# Mutating a nanobody against a BON domain-containing protein

The target is a BON domain-containing protein: MVFKAATFHGTELYLESEQARRSALESAVANALAVAGGIDASDVTVTAAGQEIRLDGSVATLQEVRRATAVAESIRGVRLVRNRIVVG

The starting nanobody (both chains are numbered sequentially): QVQLVESGGGLVQAGGSLRLSCAASGRTDSIWYMGWFRQAPGKEREIVGAIDWIDGSTYYADSVRGRVTISRDYAQNTVYLQMNSLKPEDTAVYYCAATTFYVGRGGYLPEAYDYWGQGTQVTVSS

Backbone model:
Amino acid sequence: MVFKAATFHGTELYLESEQARRSALESAVANALAVAGGIDASDVTVTAAGQEIRLDGSVATLQEVRRATAVAESIRGVRLVRNRIVVG
Amino acid sequence: QVQLVESGGGLVQAGGSLRLSCAASGRTDSIWYMGWFRQAPGKEREIVGAIDWIDGSTYYADSVRGRVTISRDYAQNTVYLQMNSLKPEDTAVYYCAATTFYVGRGGYLPEAYDYWGQGTQVTVSS
Repeated sequence: MVFKAATFHGTELYLESEQARRSALESAVANALAVAGGIDASDVTVTAAGQEIRLDGSVATLQEVRRATAVAESIRGVRLVRNRIVVG
Repeated sequence: QVQLVESGGGLVQAGGSLRLSCAASGRTDSIWYMGWFRQAPGKEREIVGAIDWIDGSTYYADSVRGRVTISRDYAQNTVYLQMNSLKPEDTAVYYCAATTFYVGRGGYLPEAYDYWGQGTQVTVSS
């Protein structure tokens, strides 16, 4: 484990730390969507870039498209949701 | 792939009215929001209001609430900004913007919009 000696490997720790933060945000949003009422999110893909969440995939209704954004917006750390989910 | 062309800016006296237009062309069938932003000298670009292109719902910044109305001509892919009771502090370059994403509350953020017009100057004299 090299995290305590980060000065020499600061760039590597920075990159790993950012990936971990992105993965945590993606997971939090994906989990919230999986348990949310009013939407079947089984075909929804969540991608994070910084504090921005992108939603892709498909749902059955327009109301579910809007519901997906509302759920993602409720997650701490999300600043902007870009929802490209199609109704299909 | 969406192009936006604004018109209607100009000089108007305080208390007056002005209507801005924004015509969209290109892949307009993918537009989800159209909005109006403004930028005064030395200030950041700020939301004036937006319209959800699908259901027609409108949203307005507190600073203009009650004085502006956004409407659309869906058949001509045109959005309008009617501004009434204009004040000198409304002086700014006004920009039309569009996005193909559903962005919810993010619709008041400039970074949510991918397509921008060139801007039209509105000057309100005292």

Every structure and binding verdict here comes from computation, and none has been measured.

Mutant 1 changes the binder's Tyr102 to Lys. This CDR3 tyrosine packs against the target's Arg66, Thr69 and Asn83, and its backbone hydrogen-bonds to that of Asn83. Predicted affinity is badly compromised, so the starting design remains the incumbent, the best so far. The mutant cannot be placed reliably on the target. A positive charge beside Arg66 is probably unwelcome.

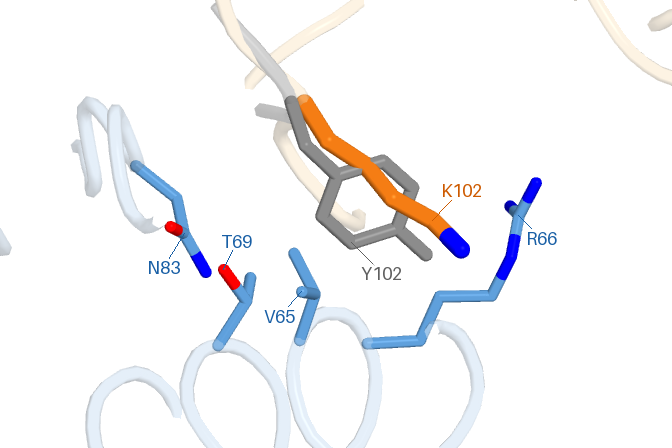
Tyr102 to Lys laid onto the incumbent's pose, with the old side chain gray, the new one orange and target Val65, Arg66, Thr69 and Asn83 blue. Throughout, dashed lines are the polar contacts of just the one model drawn; the text follows the consensus of the predictions, so the two can differ.

Mutant 2 takes Phe101 to Tyr, in CDR3, where the ring lies against the target's Arg82, Asn83 and Arg84. With this change, the binder is predicted to grip about as tightly as the incumbent, which stays. Tyrosine keeps the packing and adds a hydrogen bond to Arg82. That bond may only repay the cost of taking the hydroxyl out of water.

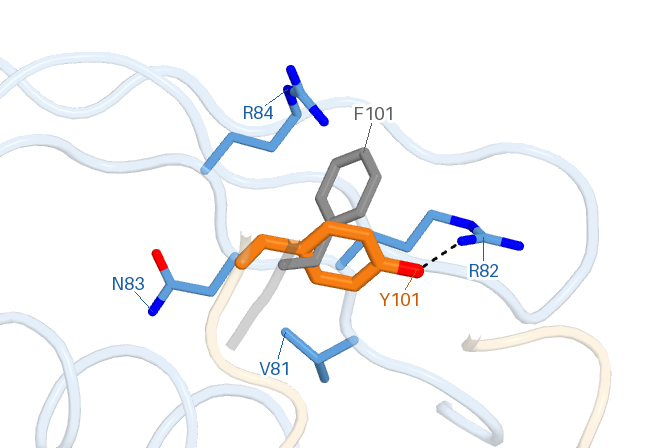
Phe101 to Tyr, with target Val81, Arg82, Asn83 and Arg84.

Mutant 3 pairs Trp32 to Tyr with Tyr102 to Trp. Trp32, in CDR1, rests on Leu62 and Val65 of the target helix, while Tyr102 spans that helix and Asn83. The computed outcome is a loss of binding, and neither mutation is kept. No dependable pose emerges. The smaller ring at 32 may cover the hydrophobic patch less well, or the larger one at 102 may not fit.

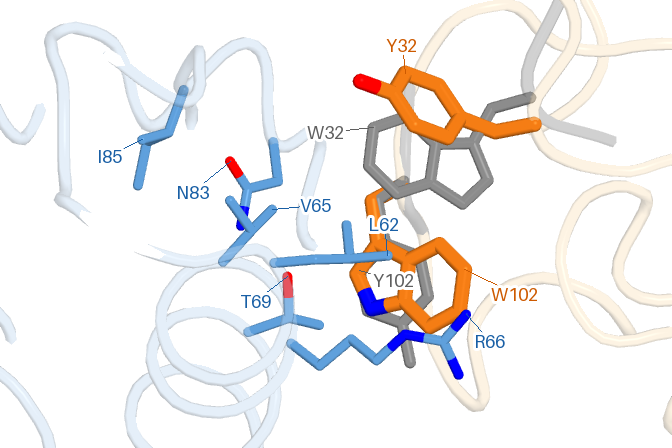
Trp32 to Tyr and Tyr102 to Trp, with target Leu62, Val65, Arg66, Thr69, Asn83 and Ile85.

Mutant 4 changes Val103 to Met. This CDR3 valine only grazes the target's Thr69, Glu73, Leu80 and Val81. The mutation is predicted to reduce binding sharply and is dropped. With no trustworthy complex, the contacts offer little explanation. Perhaps the space between helix and strand suits only a short side chain, or valine helps shape the loop.

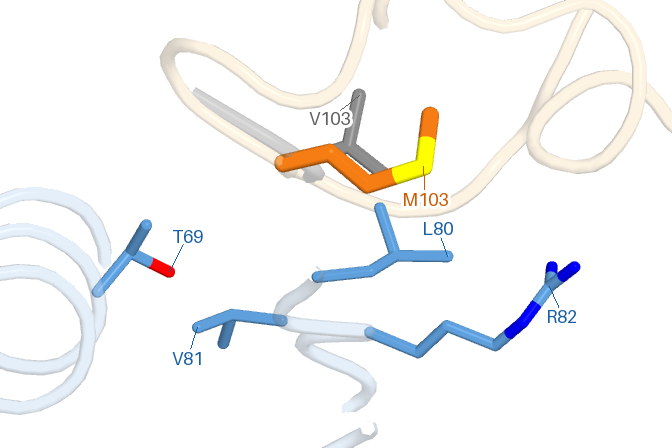
Val103 to Met, with target Thr69, Leu80, Val81 and Arg82.

Mutant 5 combines Phe101 to Leu with Arg105 to Tyr, both in CDR3. Phe101 covers the target's Arg82 through Arg84, and Arg105 holds Glu73 through packing, a salt bridge and hydrogen bonds involving each residue's backbone. If the binder takes on both, its engagement is expected to be severely impaired, so the incumbent stands. The binding mode becomes uncertain. Losing the charge opposite Glu73 is a plausible cause, though the leucine could contribute.

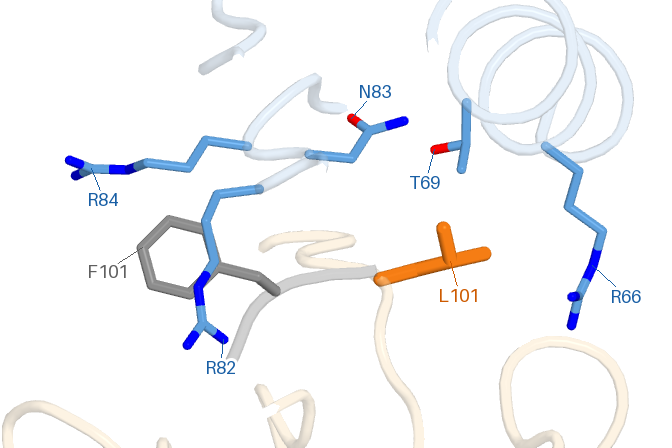
Phe101 to Leu in the double mutant, with target Arg66, Thr69, Arg82, Asn83 and Arg84.

Mutant 6 makes Ala112 to Tyr and Asp114 to Glu, late in CDR3. The alanine sits against the target's Leu80, and the aspartate forms a salt bridge with Arg82. The pair appears to leave predicted affinity much lower and is discarded. There is no convincing pose to inspect. Tyrosine may crowd Leu80, or the longer acid may misplace its charge, and this mutant cannot separate the two.

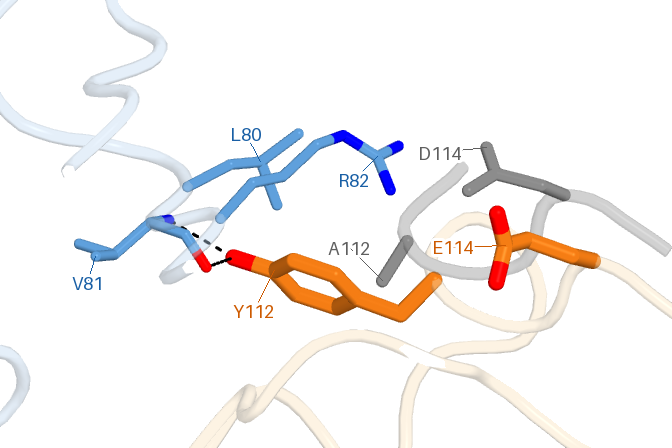
Ala112 to Tyr and Asp114 to Glu, with target Leu80, Val81 and Arg82.

Mutant 7 changes Val103 to Tyr and Gly106 to Lys. Both CDR3 residues skim the target near Glu73 and Leu80. Modelled affinity is heavily compromised, and the incumbent is unchanged. The nanobody finds no well-defined position. Extra bulk at 103 would fit the methionine result, but replacing the glycine could also restrict a bend the loop needs.

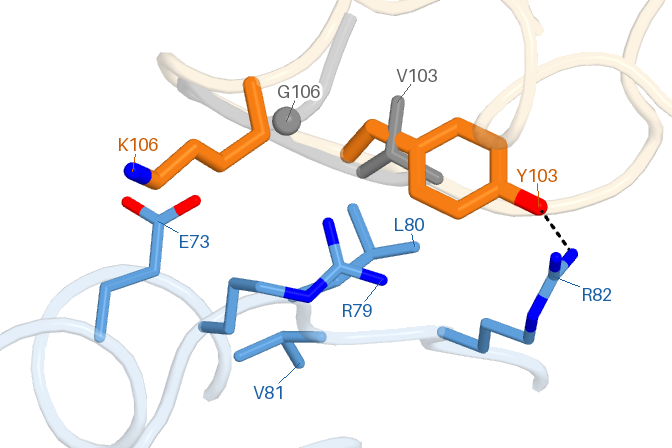
Val103 to Tyr and Gly106 to Lys, with target Glu73, Arg79, Leu80, Val81 and Arg82.

Mutant 8 takes Tyr102 to Gln, replacing the ring that lies on the target's Arg66, Thr69 and Asn83. Once this is made, the binder is predicted to hold the target more tightly, and the mutant becomes the incumbent. Glutamine keeps those contacts and the backbone bond to Asn83, reaches Val65, and adds a hydrogen bond to Thr69. The site seems to favor a slim, neutral side chain that can pair with the threonine hydroxyl. Lysine is also slim, but brings a positive charge near Arg66.

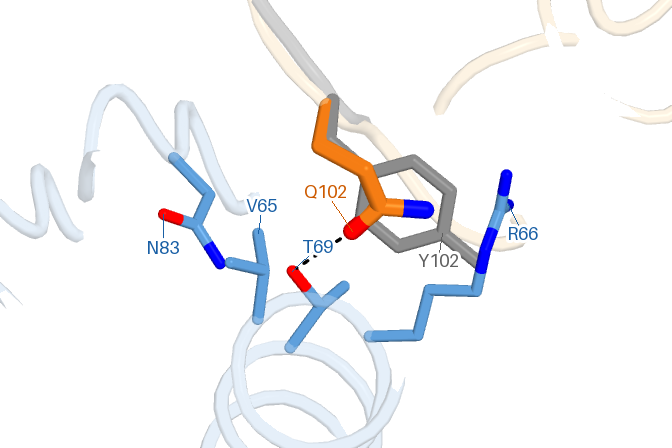
Tyr102 to Gln, with target Val65, Arg66, Thr69 and Asn83.

Mutant 9 brings together Val103 to Leu and Gly104 to Lys. In the incumbent, Val103 brushes the target's Thr69 and Val81, and the backbone of Gly104 hydrogen-bonds to Glu73. The predicted result is a large loss of binding, and the pair is set aside. No reliable arrangement is found. Position 104 may lie too close to the helix for a side chain, even one whose charge complements Glu73, though enlarging Val103 is again a suspect.

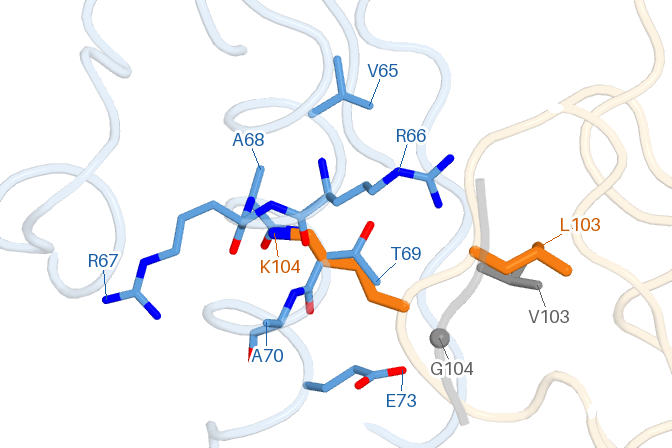
Val103 to Leu and Gly104 to Lys laid onto the incumbent's pose, with target Val65 through Ala70 and Glu73.

Mutant 10 changes Leu109 to Ile, at a CDR3 position that packs against the target's Arg79. Relative to the incumbent, this is computed to weaken binding greatly, so leucine stays. The complex is no longer modelled with confidence. Since the two residues are isomers, shape is the likely issue: isoleucine branches next to the backbone and may disturb the loop.

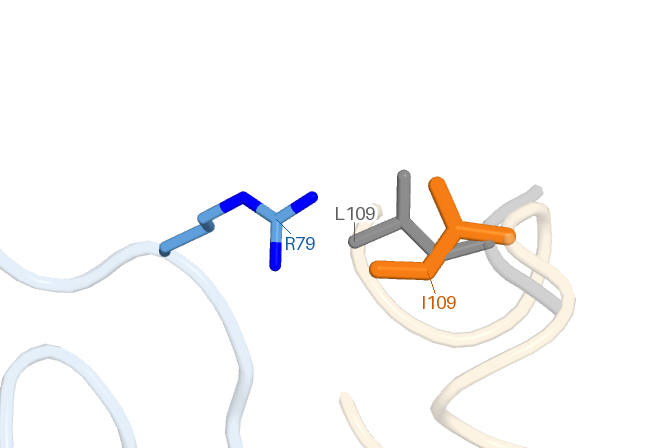
Leu109 to Ile laid onto the incumbent's pose, with target Arg79.

Mutant 11 joins Asp55 to Lys with Ala112 to Glu. Asp55, in CDR2, makes a salt bridge with the target's Arg66, and Ala112 touches Leu80. With both in place, predicted engagement is strongly impaired, and neither goes forward. The pose is too uncertain to read. Reversing the charge at 55 should turn attraction into repulsion, but an acid against the hydrophobic Leu80 may be costly too.

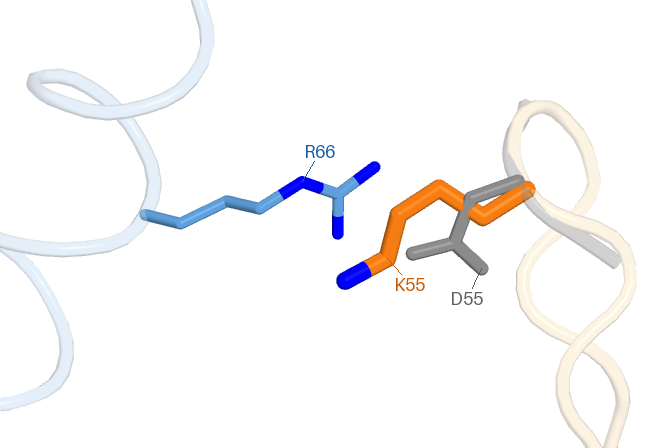
Asp55 to Lys from the double mutant, laid onto the incumbent's pose, with target Arg66.

Mutant 12 takes Leu109 to Val, again at the contact with the target's Arg79. In the prediction, affinity ends up far lower, and the incumbent holds. Valine makes no persistent contact with the target, and the binder's Ala112 also comes off Leu80. Valine shares isoleucine's early branch, so both results suggest that leucine helps set the shape of this stretch of CDR3.

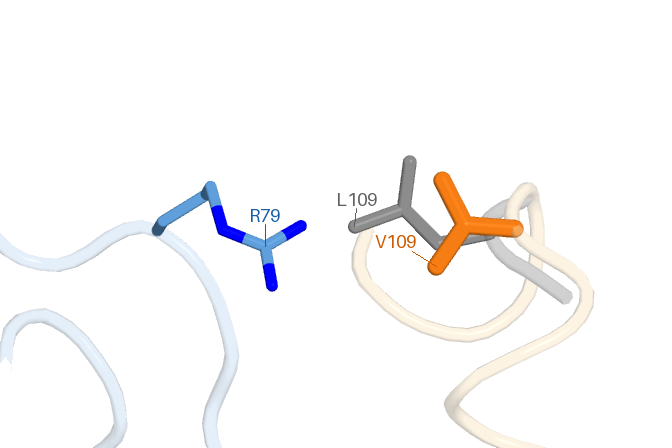
Leu109 to Val, with target Arg79.

Mutant 13 changes Arg105 to Tyr alone. In the incumbent, this arginine packs on the target's Glu73, bonds to it through its own backbone, and hydrogen-bonds to the backbones of Glu73 and Val78. Computed affinity is severely compromised, and arginine is retained. No credible pose results. Tyrosine has neither the charge nor the several hydrogen-bond donors of arginine, which probably matters here. This mutation could account for mutant 5 by itself, leaving the effect of leucine at 101 unknown.

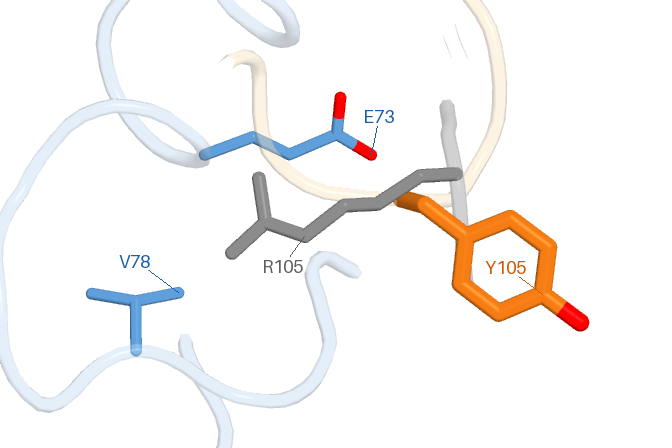
Arg105 to Tyr, with target Glu73 and Val78.

Mutant 14 combines Arg105 to Lys with Ala112 to Arg, altering the contacts with the target's Glu73 and Val78 and with Leu80, respectively. With these changes the binder is expected to grip far more loosely, and both are dropped. Its placement is again unresolved. Lysine keeps the charge but may not reproduce arginine's hydrogen bonds. Equally, arginine at 112 adds bulk and positive charge near the target's Arg79 and Arg82.

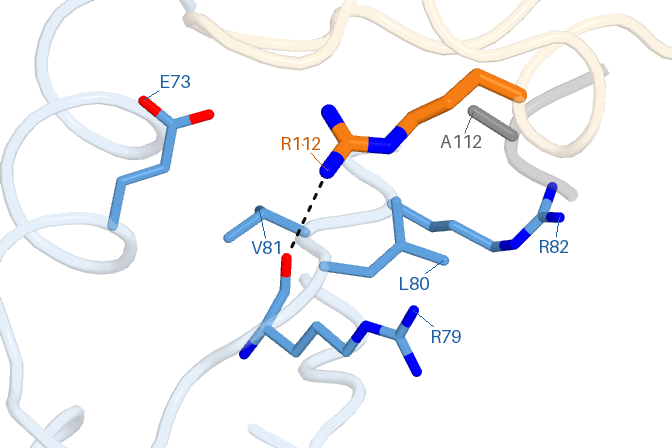
Ala112 to Arg in the double mutant, with target Glu73, Arg79, Leu80, Val81 and Arg82.

Mutant 15 makes Phe101 to Glu and Ala112 to Gly. The phenylalanine lies across the target's Arg82, Asn83 and Arg84, and the alanine meets Leu80. The predicted outcome is a gain in binding, and this becomes the incumbent, with Gln102 carried along. Glu101 packs against Arg82 and Arg84 and forms salt bridges with both, while Gly112 only brushes Arg82. Elsewhere, the binder's Trp32 gains contact with Arg66, Gln102 stops packing on Val65 and Arg66, and Leu109 leaves Arg79. Charge pairing is the likeliest benefit, since the neutral tyrosine at 101 brought no gain, but the glycine's share cannot be separated.

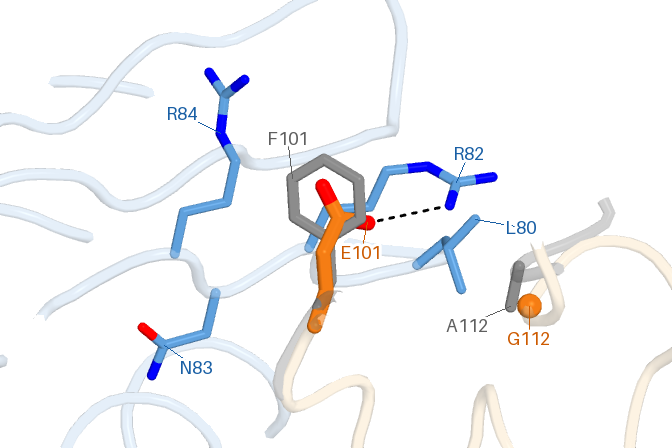
Phe101 to Glu and Ala112 to Gly, with target Leu80, Arg82, Asn83 and Arg84.

Mutant 16 pairs Asp29 to Phe with Gln102 to Tyr. Asp29, in CDR1, has no lasting contact with the target. Gln102 packs on Thr69 and Asn83, hydrogen-bonds to Thr69 and keeps the backbone bond to Asn83. Together the mutations are predicted to reduce binding, so the incumbent stays. Phe29 finds no stable contact either. Tyr102 regains Arg66 but lacks the bond to Thr69, and Trp32 loses its hold on Arg66. The change at 102 seems the likelier cause, as it lies in the interface.

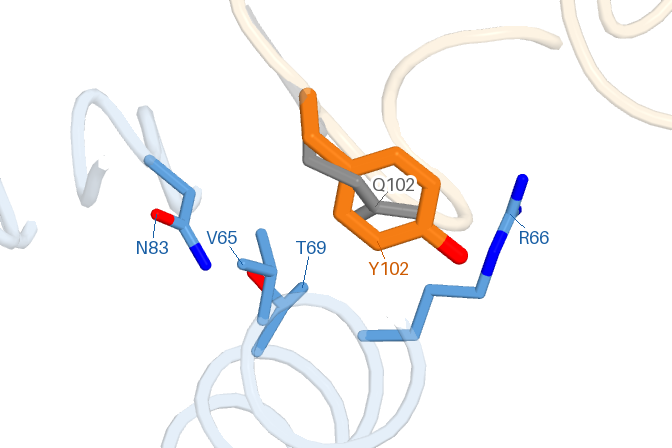
Gln102 to Tyr in the double mutant, with target Val65, Arg66, Thr69 and Asn83.

Mutant 17 changes only Gln102 to Tyr, replacing the amide that bonds to the target's Thr69. Engagement is predicted to be impaired, and glutamine is kept. Tyrosine packs on Arg66, Thr69 and Asn83 and preserves the backbone bond, and the binder's Val103 now packs on Arg82. That added packing apparently does not make up for the lost hydrogen bond. Glutamine is thus preferred to tyrosine in both backgrounds, and Phe29 is not needed to explain the previous result.

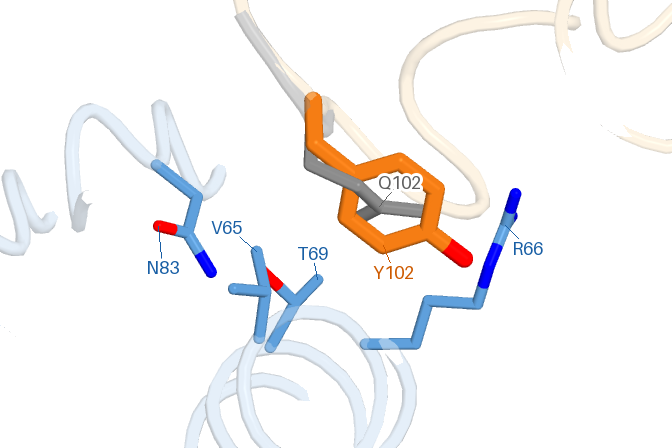
Gln102 to Tyr alone, with target Val65, Arg66, Thr69 and Asn83.

The best design is mutant 15, which carries Phe101 to Glu, Tyr102 to Gln and Ala112 to Gly. It is predicted to bind far better than the starting nanobody, with a confidently modelled interface.

Its sequence is: QVQLVESGGGLVQAGGSLRLSCAASGRTDSIWYMGWFRQAPGKEREIVGAIDWIDGSTYYADSVRGRVTISRDYAQNTVYLQMNSLKPEDTAVYYCAATTEQVGRGGYLPEGYDYWGQGTQVTVSS

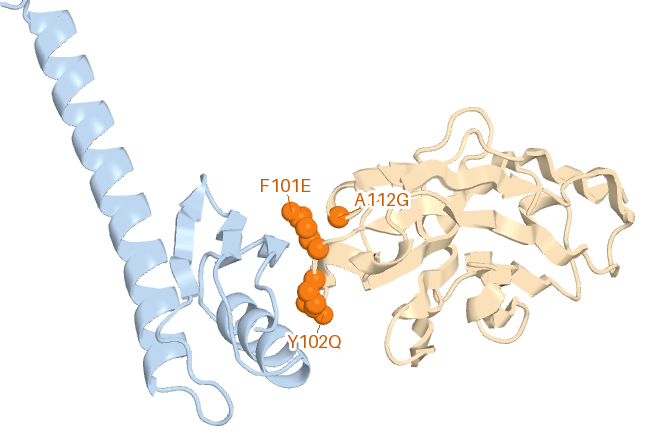
The final complex, with the target pale blue, the binder pale orange and the side chains that differ from the start as orange spheres.

On this target, the predictions favor a binder that meets the arginines with acids. The binder's Glu101 pairs with Arg82 and Arg84, Asp114 with Arg82, and Asp52 and Asp55 with Arg66, while the backbone of Glu111 also bonds to Arg82. The target's Glu73 calls for the opposite charge, supplied by Arg105. Position 102 does best with a neutral amide that bonds to Thr69 while its backbone pairs with Asn83. Trp32 and Ile54 provide hydrophobic cover for Leu62, with the tryptophan extending over Val65 and Arg66. Of these positions, only 102 and 105 have their preferences backed by single mutations; the rest lean on modelled contacts and combined changes.

The predictions argue against positive charge near Arg66, tyrosine at 105, a longer side chain in place of Val103, and isoleucine or valine at 109. They also favor keeping 104, 106 and 112 small, although those positions were only changed alongside others. Residues with little direct contact deserve care, because they may hold CDR3 in the shape that presents its charged and polar groups to the target.